Minibinder edits against a Bacillaceae lipocalin-like protein

A tryptophan, its broad indole ring carried on a beta strand, is the most distinctive residue at this site on a lipocalin-like domain-containing protein from Bacillaceae. All structures and binding effects here are computed, and experiments would be needed to confirm them.

The target, possibly one domain of the protein: MNQKTEKIISGFCGFWELISEKCSYSIGEPPKAGTYQLKIDKGKVQFHVSWVDKDSKKFQVEFSGIPNGIKYPYEDNPHVDTVKYEITSAGDFMSIAYKGNLIINEASRVLSEDGNFLYVTQKVLGPDGELHANSSVYKRQVML

The 63-residue starting minibinder: MERKKLFFIILVIDNDDGTITYKFKNGNMTIYVTVDPDDEDDEEELVYELYNLFSKIIFLIVN

Computed backbone of the complex, before any changes:
């Protein structure tokens, strides 16, 4: 990861708490609570995402991405051939999943001007051939 | 016929607060689901629903 990319991504790093009332979902329902954690480790961005759904089930997901703007194979997923993680010219943090040349999922991560709010929009290709967006708002938390 | 196999490792963890955590792995993604057993009607049905959800929609939501 180059120094410019690492500096921009460092602004996304930290611990974030979901503001459930500010979420806007096209598919499904927003969770009741959640957290979003990013850190840089060995040239990768490590994600730890948690949430509590409407039925009070608790979920935690861990994954990582190489944020160099180059597609690479996604292991052991029949629905995804390649992924790409990148910083856009606007400074937004994007991830894109492909089946062949078709975009089937993308996520954008946008910081507020003061760096204290994180806007995550995930778009998924639906059966109607249209991308459907779920948007979430997180607030930066101080680790205690 | 060759198909890509989604590999899920199910590990069951009894937590100190009486909840149960199920661990799944799908490629480089690790998924944990914690449930209160008093709120679930059928554990086998829950695990099956989670497999289906993670192989379809929920998997595509976490990116």
């Amino acid at each position: 990861m180059n120094q410019k990319t690492e500096k921009i991504i460092s602004g996304f790093c930290g611990f974030w708490e979901l503001i459930s009332e500010k979420c806007s979902y096209s598919i499904g329902e927003p969770p009741k609570a959640g957290t979003y954690q990013l850190k840089i480790d060995k040239g990768k961005v490590q994600f730890h995402v948690s949430w509590v759904d409407k039925d009070s089930k608790k979920f935690q997901v861990e994954f990582s991405g190489i944020p160099n703007g180059i597609k690479y194979p996604y292991e052991d997923n029949p629905h995804v051939d390649t992924v790409k993680y990148e910083i856009t010219s606007a400074g937004d943090f994007m991830s894109i999943a492909y089946k062949g040349n078709l975009i089937i999922n993308e996520a954008s991560r946008v910081l507020s001007e003061d760096g204290n709010f994180l806007y995550v929009t995930q778009k998924v290709l639906g059966p109607d051939g249209e991308l459907h967006a779920n948007s979430s708002v997180y607030k930066r938390q101080v680790m205690l | 016929m060759e198909r890509k196999k989604l590999f899920f490792i199910i590990l069951v963890i009894d937590n100190d607060d009486g909840t149960i955590t199920y661990k799944f792995k799908n490629g480089n993604m690790t998924i944990y689901v914690t449930v209160d057993p008093d709120d679930e009607d059928d554990e086998e049905e829950l695990v099956y629903e989670l497999y289906n959800l993670f192989s379809k929609i929920i998997f595509l939501i976490v990116n």

The binder's third strand pairs with the target backbone at Lys58, Gln60 and Glu62, while its helix and C-terminal tail make further contacts. Each design is compared with the baseline, the best design so far, from which it is made.

The design p.Glu40Asp + p.Ile61Arg is predicted to bind about as tightly as the start and is not kept. In the tail, Arg61 lies against target Trp51 and hydrogen-bonds to Tyr25, Glu29 and Gln122. The pose shifts and binder Asn63 loses its bond to target Arg109, perhaps offsetting those gains. Loop residue Asp40 makes no lasting contact.

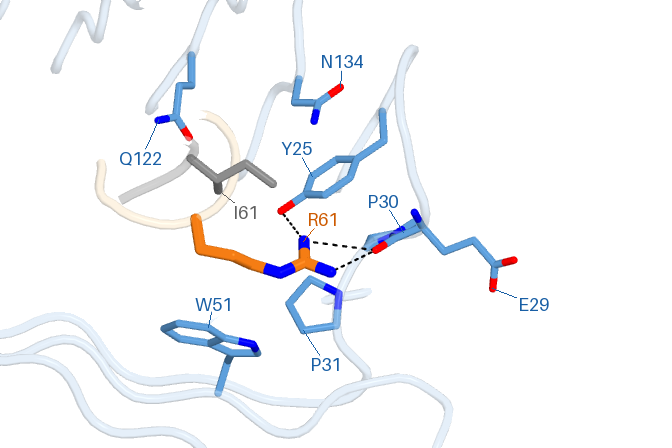
The edit p.Ile61Arg, old side chain gray and new orange, with target Tyr25, Glu29, Trp51 and Gln122 in blue. Only one of the repeated predictions is pictured each time, with dashes for its possible hydrogen bonds; a bond that most other predictions lack is treated as absent in the text.

With p.Asn28Glu + p.Met29Tyr, predicted binding is essentially unchanged, and the baseline stays. On the third strand, Tyr29 covers target Val61 and Phe63 as methionine does. Both it and loop residue Glu28 also reach target Tyr74, without evident benefit.

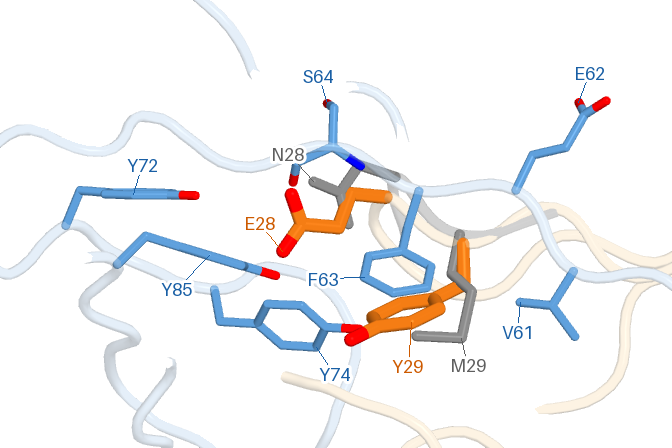
The edits p.Asn28Glu + p.Met29Tyr with target Val61, Phe63 and Tyr74.

The tail edit p.Phe59Val leaves predicted binding about level and is dropped. Phenylalanine rests on target Tyr74, whereas valine meets Asn105 and Val124 and bonds through its backbone to Asn105 and Gln122, apparently an even trade.

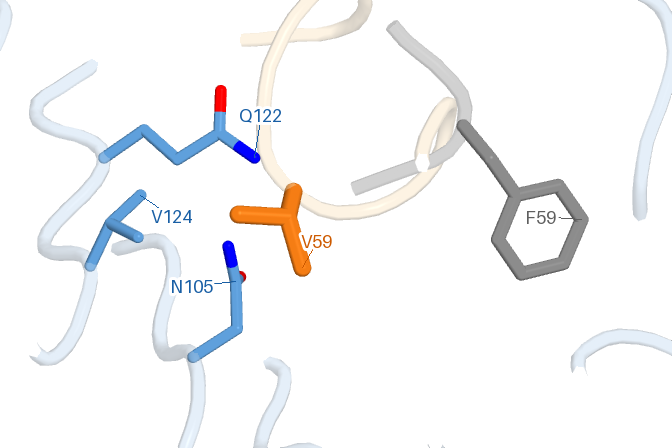
The edit p.Phe59Val, old binder overlaid on the new pose, with target Asn105, Gln122 and Val124.

The design p.Met29Asn is predicted to bind more weakly and is discarded. It yields no reliable pose, but a short polar amide is plausibly a poor replacement for methionine against the hydrophobic target Val61 and Phe63.

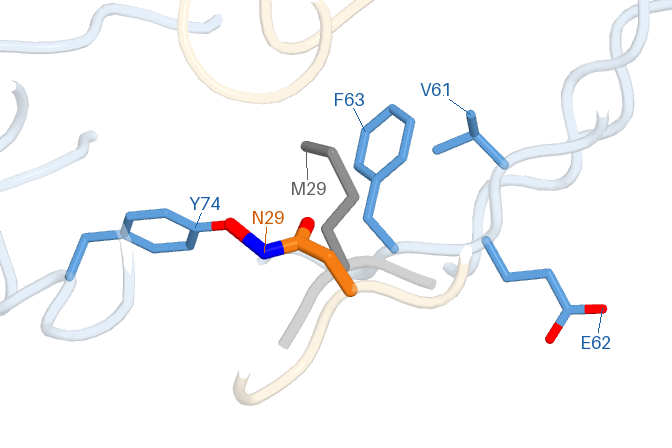
The edit p.Met29Asn with target Val61 and Phe63.

Carrying p.Lys4Glu + p.Asn28Val + p.Val33Arg, the binder is predicted to bind more weakly, so the start remains the baseline. Its placement is uncertain. The original loop residues only graze the target, while strand residue Val33 sits on target Phe59. A charge there may be costly, though no edit is isolated.

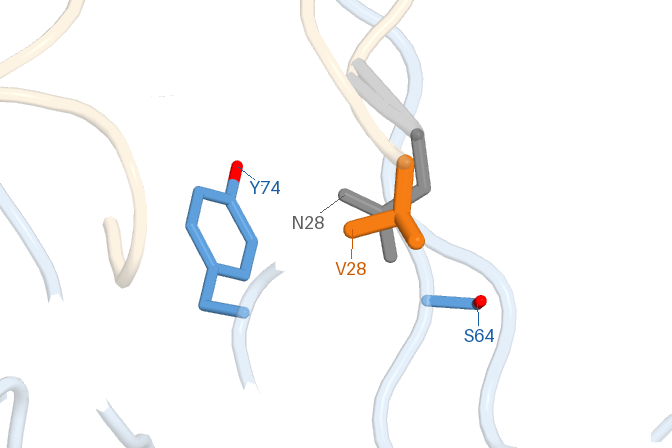
The edit p.Asn28Val with target Ser64 and Tyr74.

The terminal edit p.Asn63Tyr gives a design predicted to bind more tightly, which becomes the baseline. Asparagine's hydrogen bonds to target Asn105 and Arg109 disappear, and tyrosine finds no consistent partner, so the contacts do not explain the gain.

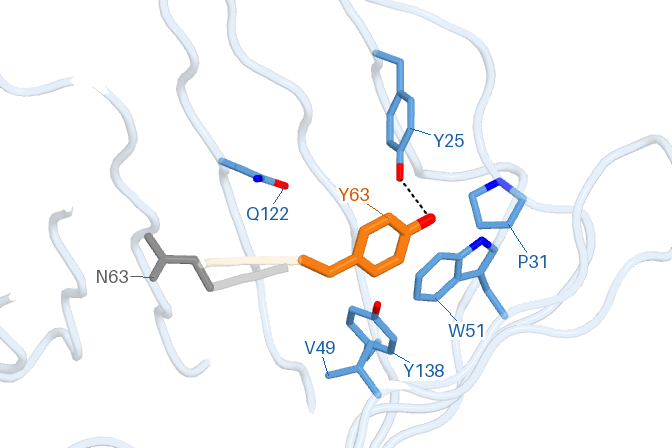
The edit p.Asn63Tyr, binders overlaid, with target Tyr25, Trp51 and Gln122.

Adding p.Ile57Gly + p.Ile61Asn, the design is predicted to bind more tightly, and both tail edits carry forward. Neither isoleucine engages the target much, whereas the backbones of Gly57 and Asn61 bond to target Asn105 and Gln122, respectively. Shedding branched side chains may let the tail settle closer. Binder Asn28 also gains a bond to target Tyr74, and binder Leu50 replaces Leu53 against target Phe59.

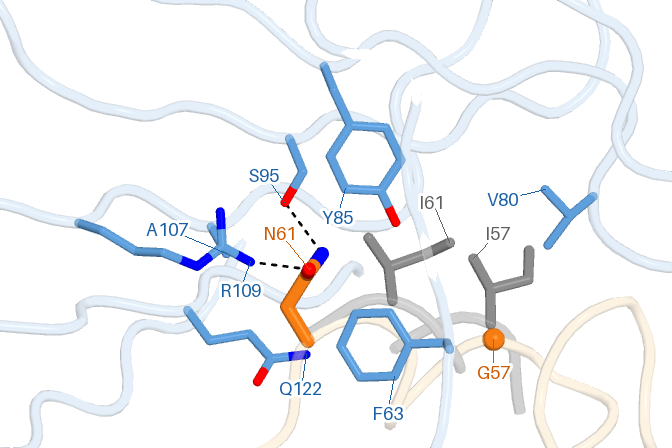
The edits p.Ile57Gly + p.Ile61Asn, binders overlaid, with target Phe63, Arg109 and Gln122.

The combination p.Gly27Phe + p.Asn28Leu + p.Leu60Tyr is predicted to bind far more weakly and is rejected. The new loop residues still touch target Asp76 and Tyr74, but without the earlier hydrogen bonds, suggesting that hydrophobic bulk cannot replace them. In the tail, Tyr60 only brushes target Gln122, as leucine does. Binder Phe54 also leaves target Trp51 and Phe59.

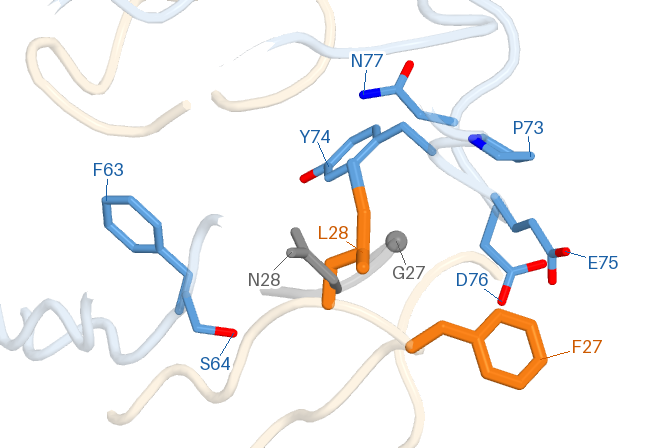
The edits p.Gly27Phe + p.Asn28Leu with target Tyr74, Asp76 and Asn77.

With p.Glu40Lys + p.Leu60Asn, the binder is predicted to bind more weakly, and the baseline holds. Neither position makes much contact before or after, so the cost may be indirect: binder Asn28 loses its backbone bond to target Tyr74, and binder Phe54 parts from target Trp51. A new salt bridge from binder Asp41 to target Lys57 apparently fails to compensate.

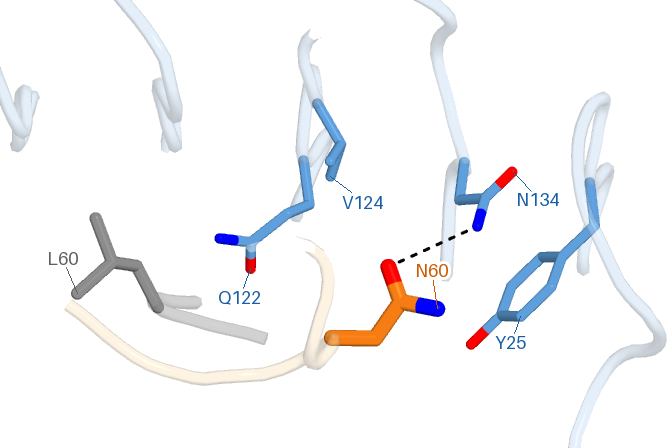
The edit p.Leu60Asn, binders overlaid, with target Tyr25, Gln122 and Asn134.

The pair p.Thr30Ile + p.Val62Pro is predicted to bind more weakly and is set aside. Ile30 preserves the strand's backbone bond to target Glu62. In the tail, Pro62 trades target Val61 for Phe63 and a backbone bond to Tyr85. Binder Asn28 loses packing and its backbone bond to target Tyr74, which may outweigh the additions.

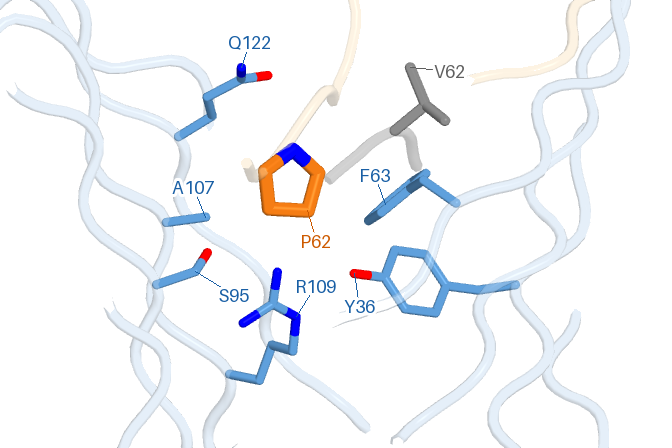
The edit p.Val62Pro, binders overlaid, with target Tyr36, Phe63 and Arg109.

With the helix edit p.Phe54Leu alone, the design is predicted to bind more weakly, so phenylalanine stays. Its ring spans target Trp51, Phe59 and Val61, while leucine merely grazes Asn77. The smaller side chain probably cannot fill this largely aromatic patch. The binder's loop also loses contacts with target Tyr74 and Asn77.

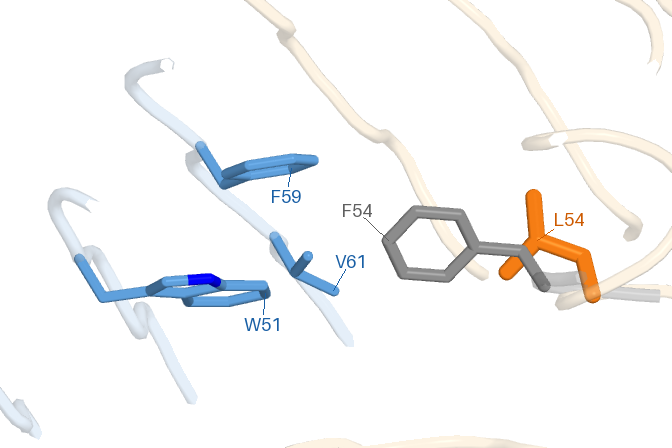
The edit p.Phe54Leu with target Trp51, Phe59 and Val61.

The design p.Asn26Val + p.Ile58Gly + p.Phe59Pro is predicted to bind more tightly and takes over as baseline. Pro59 replaces a scarcely engaged ring, resting on target Trp51 and bonding through its backbone to Tyr25. On the second strand, Val26 gives up a bond to target Asn77, and in the tail Gly58 leaves target Val124. Binder Gly57 now bonds to target Gln122, and binder Lys56 to target Asn105. Flexible glycine beside rigid proline may help the tail turn, though the edits cannot be credited separately.

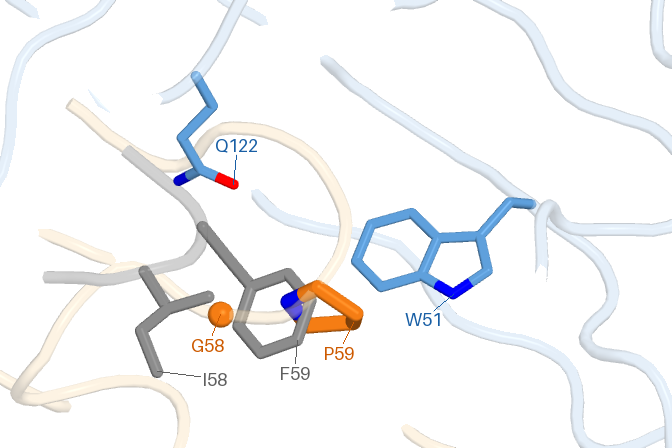
The edits p.Ile58Gly + p.Phe59Pro, binders overlaid, with target Trp51 and Gln122.

After p.Tyr32Trp, predicted binding is much the same, and tyrosine is retained. Both strand residues pair with and lie against target Gln60. The larger ring also reaches target Glu62, which seems to add little.

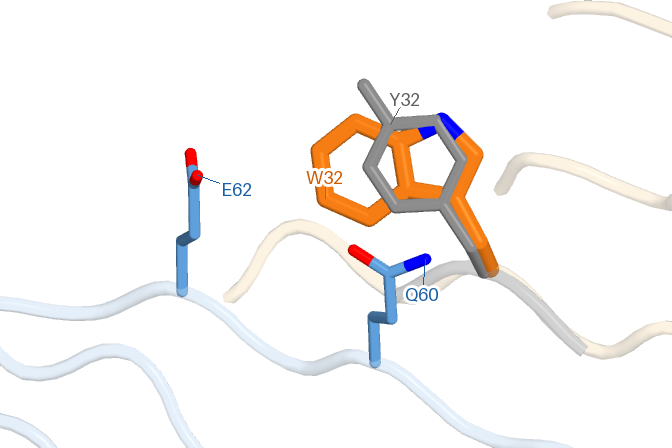
The edit p.Tyr32Trp with target Gln60 and Glu62.

Combining p.Met29Ile + p.Ser55Tyr + p.Leu60Ala yields a design predicted to bind more weakly, which is dropped. Ile29 leaves target Val61 and Phe63 for Tyr74. On the helix, Tyr55 exchanges a backbone bond to target Asn77 for bonding and packing with His79. Ala60 keeps target Trp51, loses Pro31, and gains Val49 and Gln122. Binder Glu49 also nears the like-charged target Asp53, so several causes are possible.

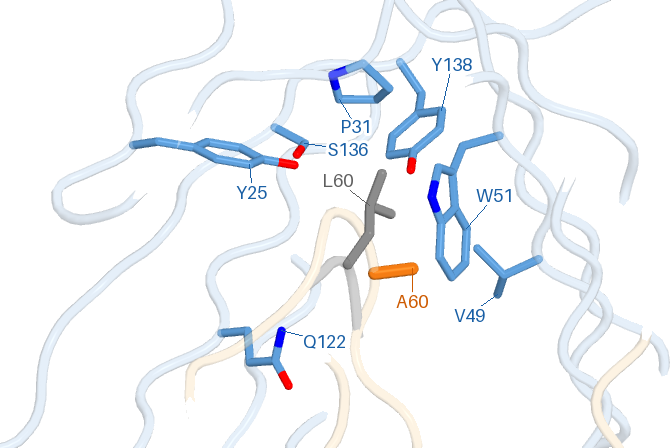
The edit p.Leu60Ala with target Pro31, Val49, Trp51 and Gln122.

The design p.Leu50Met + p.Phe54Trp + p.Asn61Gln is predicted to bind far more weakly and is not adopted. Met50 keeps leucine's contact with target Phe59, but Trp54 loses its own. Gln61 contacts target Gln122 and Val124 but lacks asparagine's hydrogen bonds to Tyr36 and Arg109. Even chemically similar replacements may be too large here, although their separate effects are unknown.

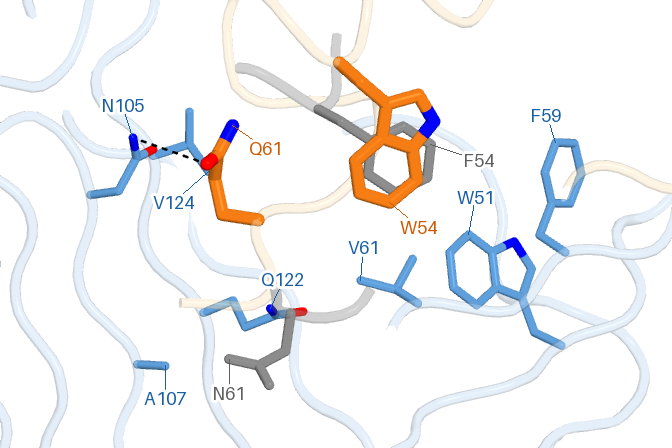
The edits p.Phe54Trp + p.Asn61Gln with target Trp51, Phe59, Gln122 and Val124.

With p.Leu60Ala + p.Val62Pro, the binder is predicted to bind far more weakly, and neither edit is kept. Locally, Ala60 swaps target Pro31 for Val49, and Pro62 adds target Phe63. Farther off, binder Gly27 and Asn28 lose their bonds to target Asp76 and Tyr74. Both designs containing Pro62 disturb this loop, hinting that a constrained tail end changes how the binder sits.

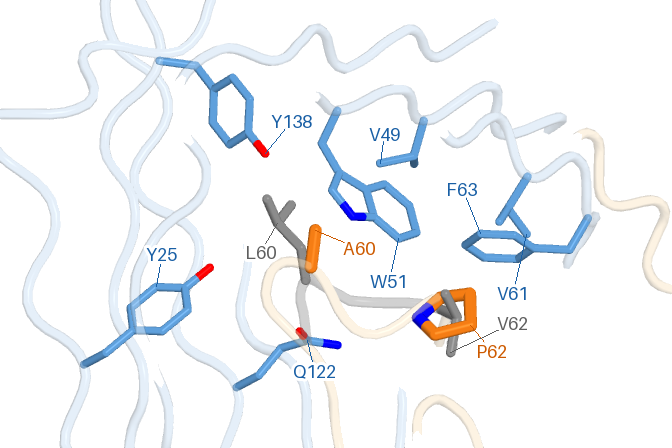
The edits p.Leu60Ala + p.Val62Pro with target Val49, Trp51, Val61 and Phe63.

On its own, p.Met29Ile is predicted to bind more weakly, so methionine stays. Isoleucine again meets target Tyr74 instead of Val61 and Phe63, and binder Asn28 and Ser55 lose hydrogen bonds. Since tyrosine reaches that hydrophobic pair and is tolerated alongside Glu28, reach probably matters as well as hydrophobicity.

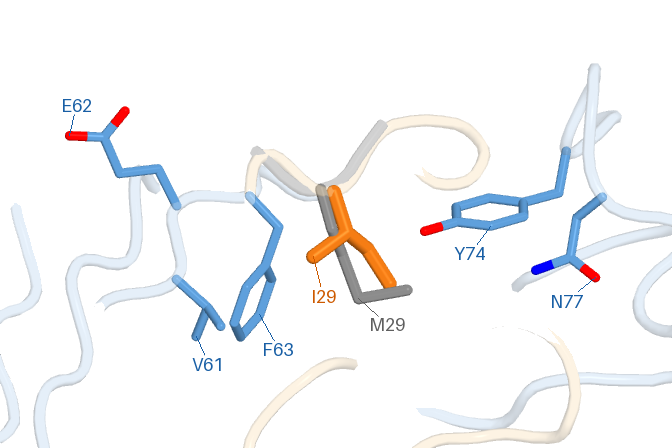
The edit p.Met29Ile with target Val61, Phe63 and Tyr74.

The best design overall carries p.Asn26Val + p.Ile57Gly + p.Ile58Gly + p.Phe59Pro + p.Ile61Asn + p.Asn63Tyr. It is predicted to bind far more tightly than the start, with a confidently modelled interface.

Its sequence: MERKKLFFIILVIDNDDGTITYKFKVGNMTIYVTVDPDDEDDEEELVYELYNLFSKGGPLNVY

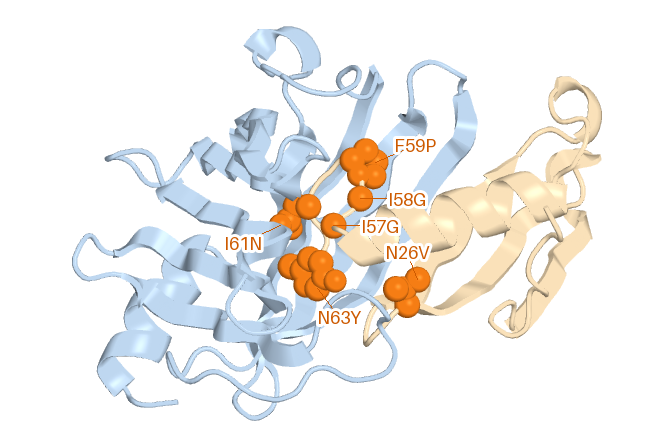
The final complex, target pale blue and binder pale orange, with side chains changed from the start as orange spheres.

The predictions favor a binder strand that pairs through positions 30, 32 and 34 with target Glu62, Gln60 and Lys58. They favor a long, largely nonpolar side chain at binder position 29 over target Val61 and Phe63, and phenylalanine at 54 across target Trp51, Phe59 and Val61. Binder Gly27 and Asn28 supply hydrogen bonds to target Asp76 and Tyr74.

The favored tail has glycines at 57 and 58, Pro59 and Leu60 against target Trp51, and Asn61 bonding to target Tyr36 and Arg109. In this setting, binder Tyr63 lies among target Tyr74, Val80, Val83 and Ala97. The predictions argue against asparagine or isoleucine at binder position 29 and leucine at 54. From combined edits only, they also discourage hydrophobic replacements at 27 and 28, arginine at 33, larger residues at 54 and 61, replacing Leu60, and proline at 62.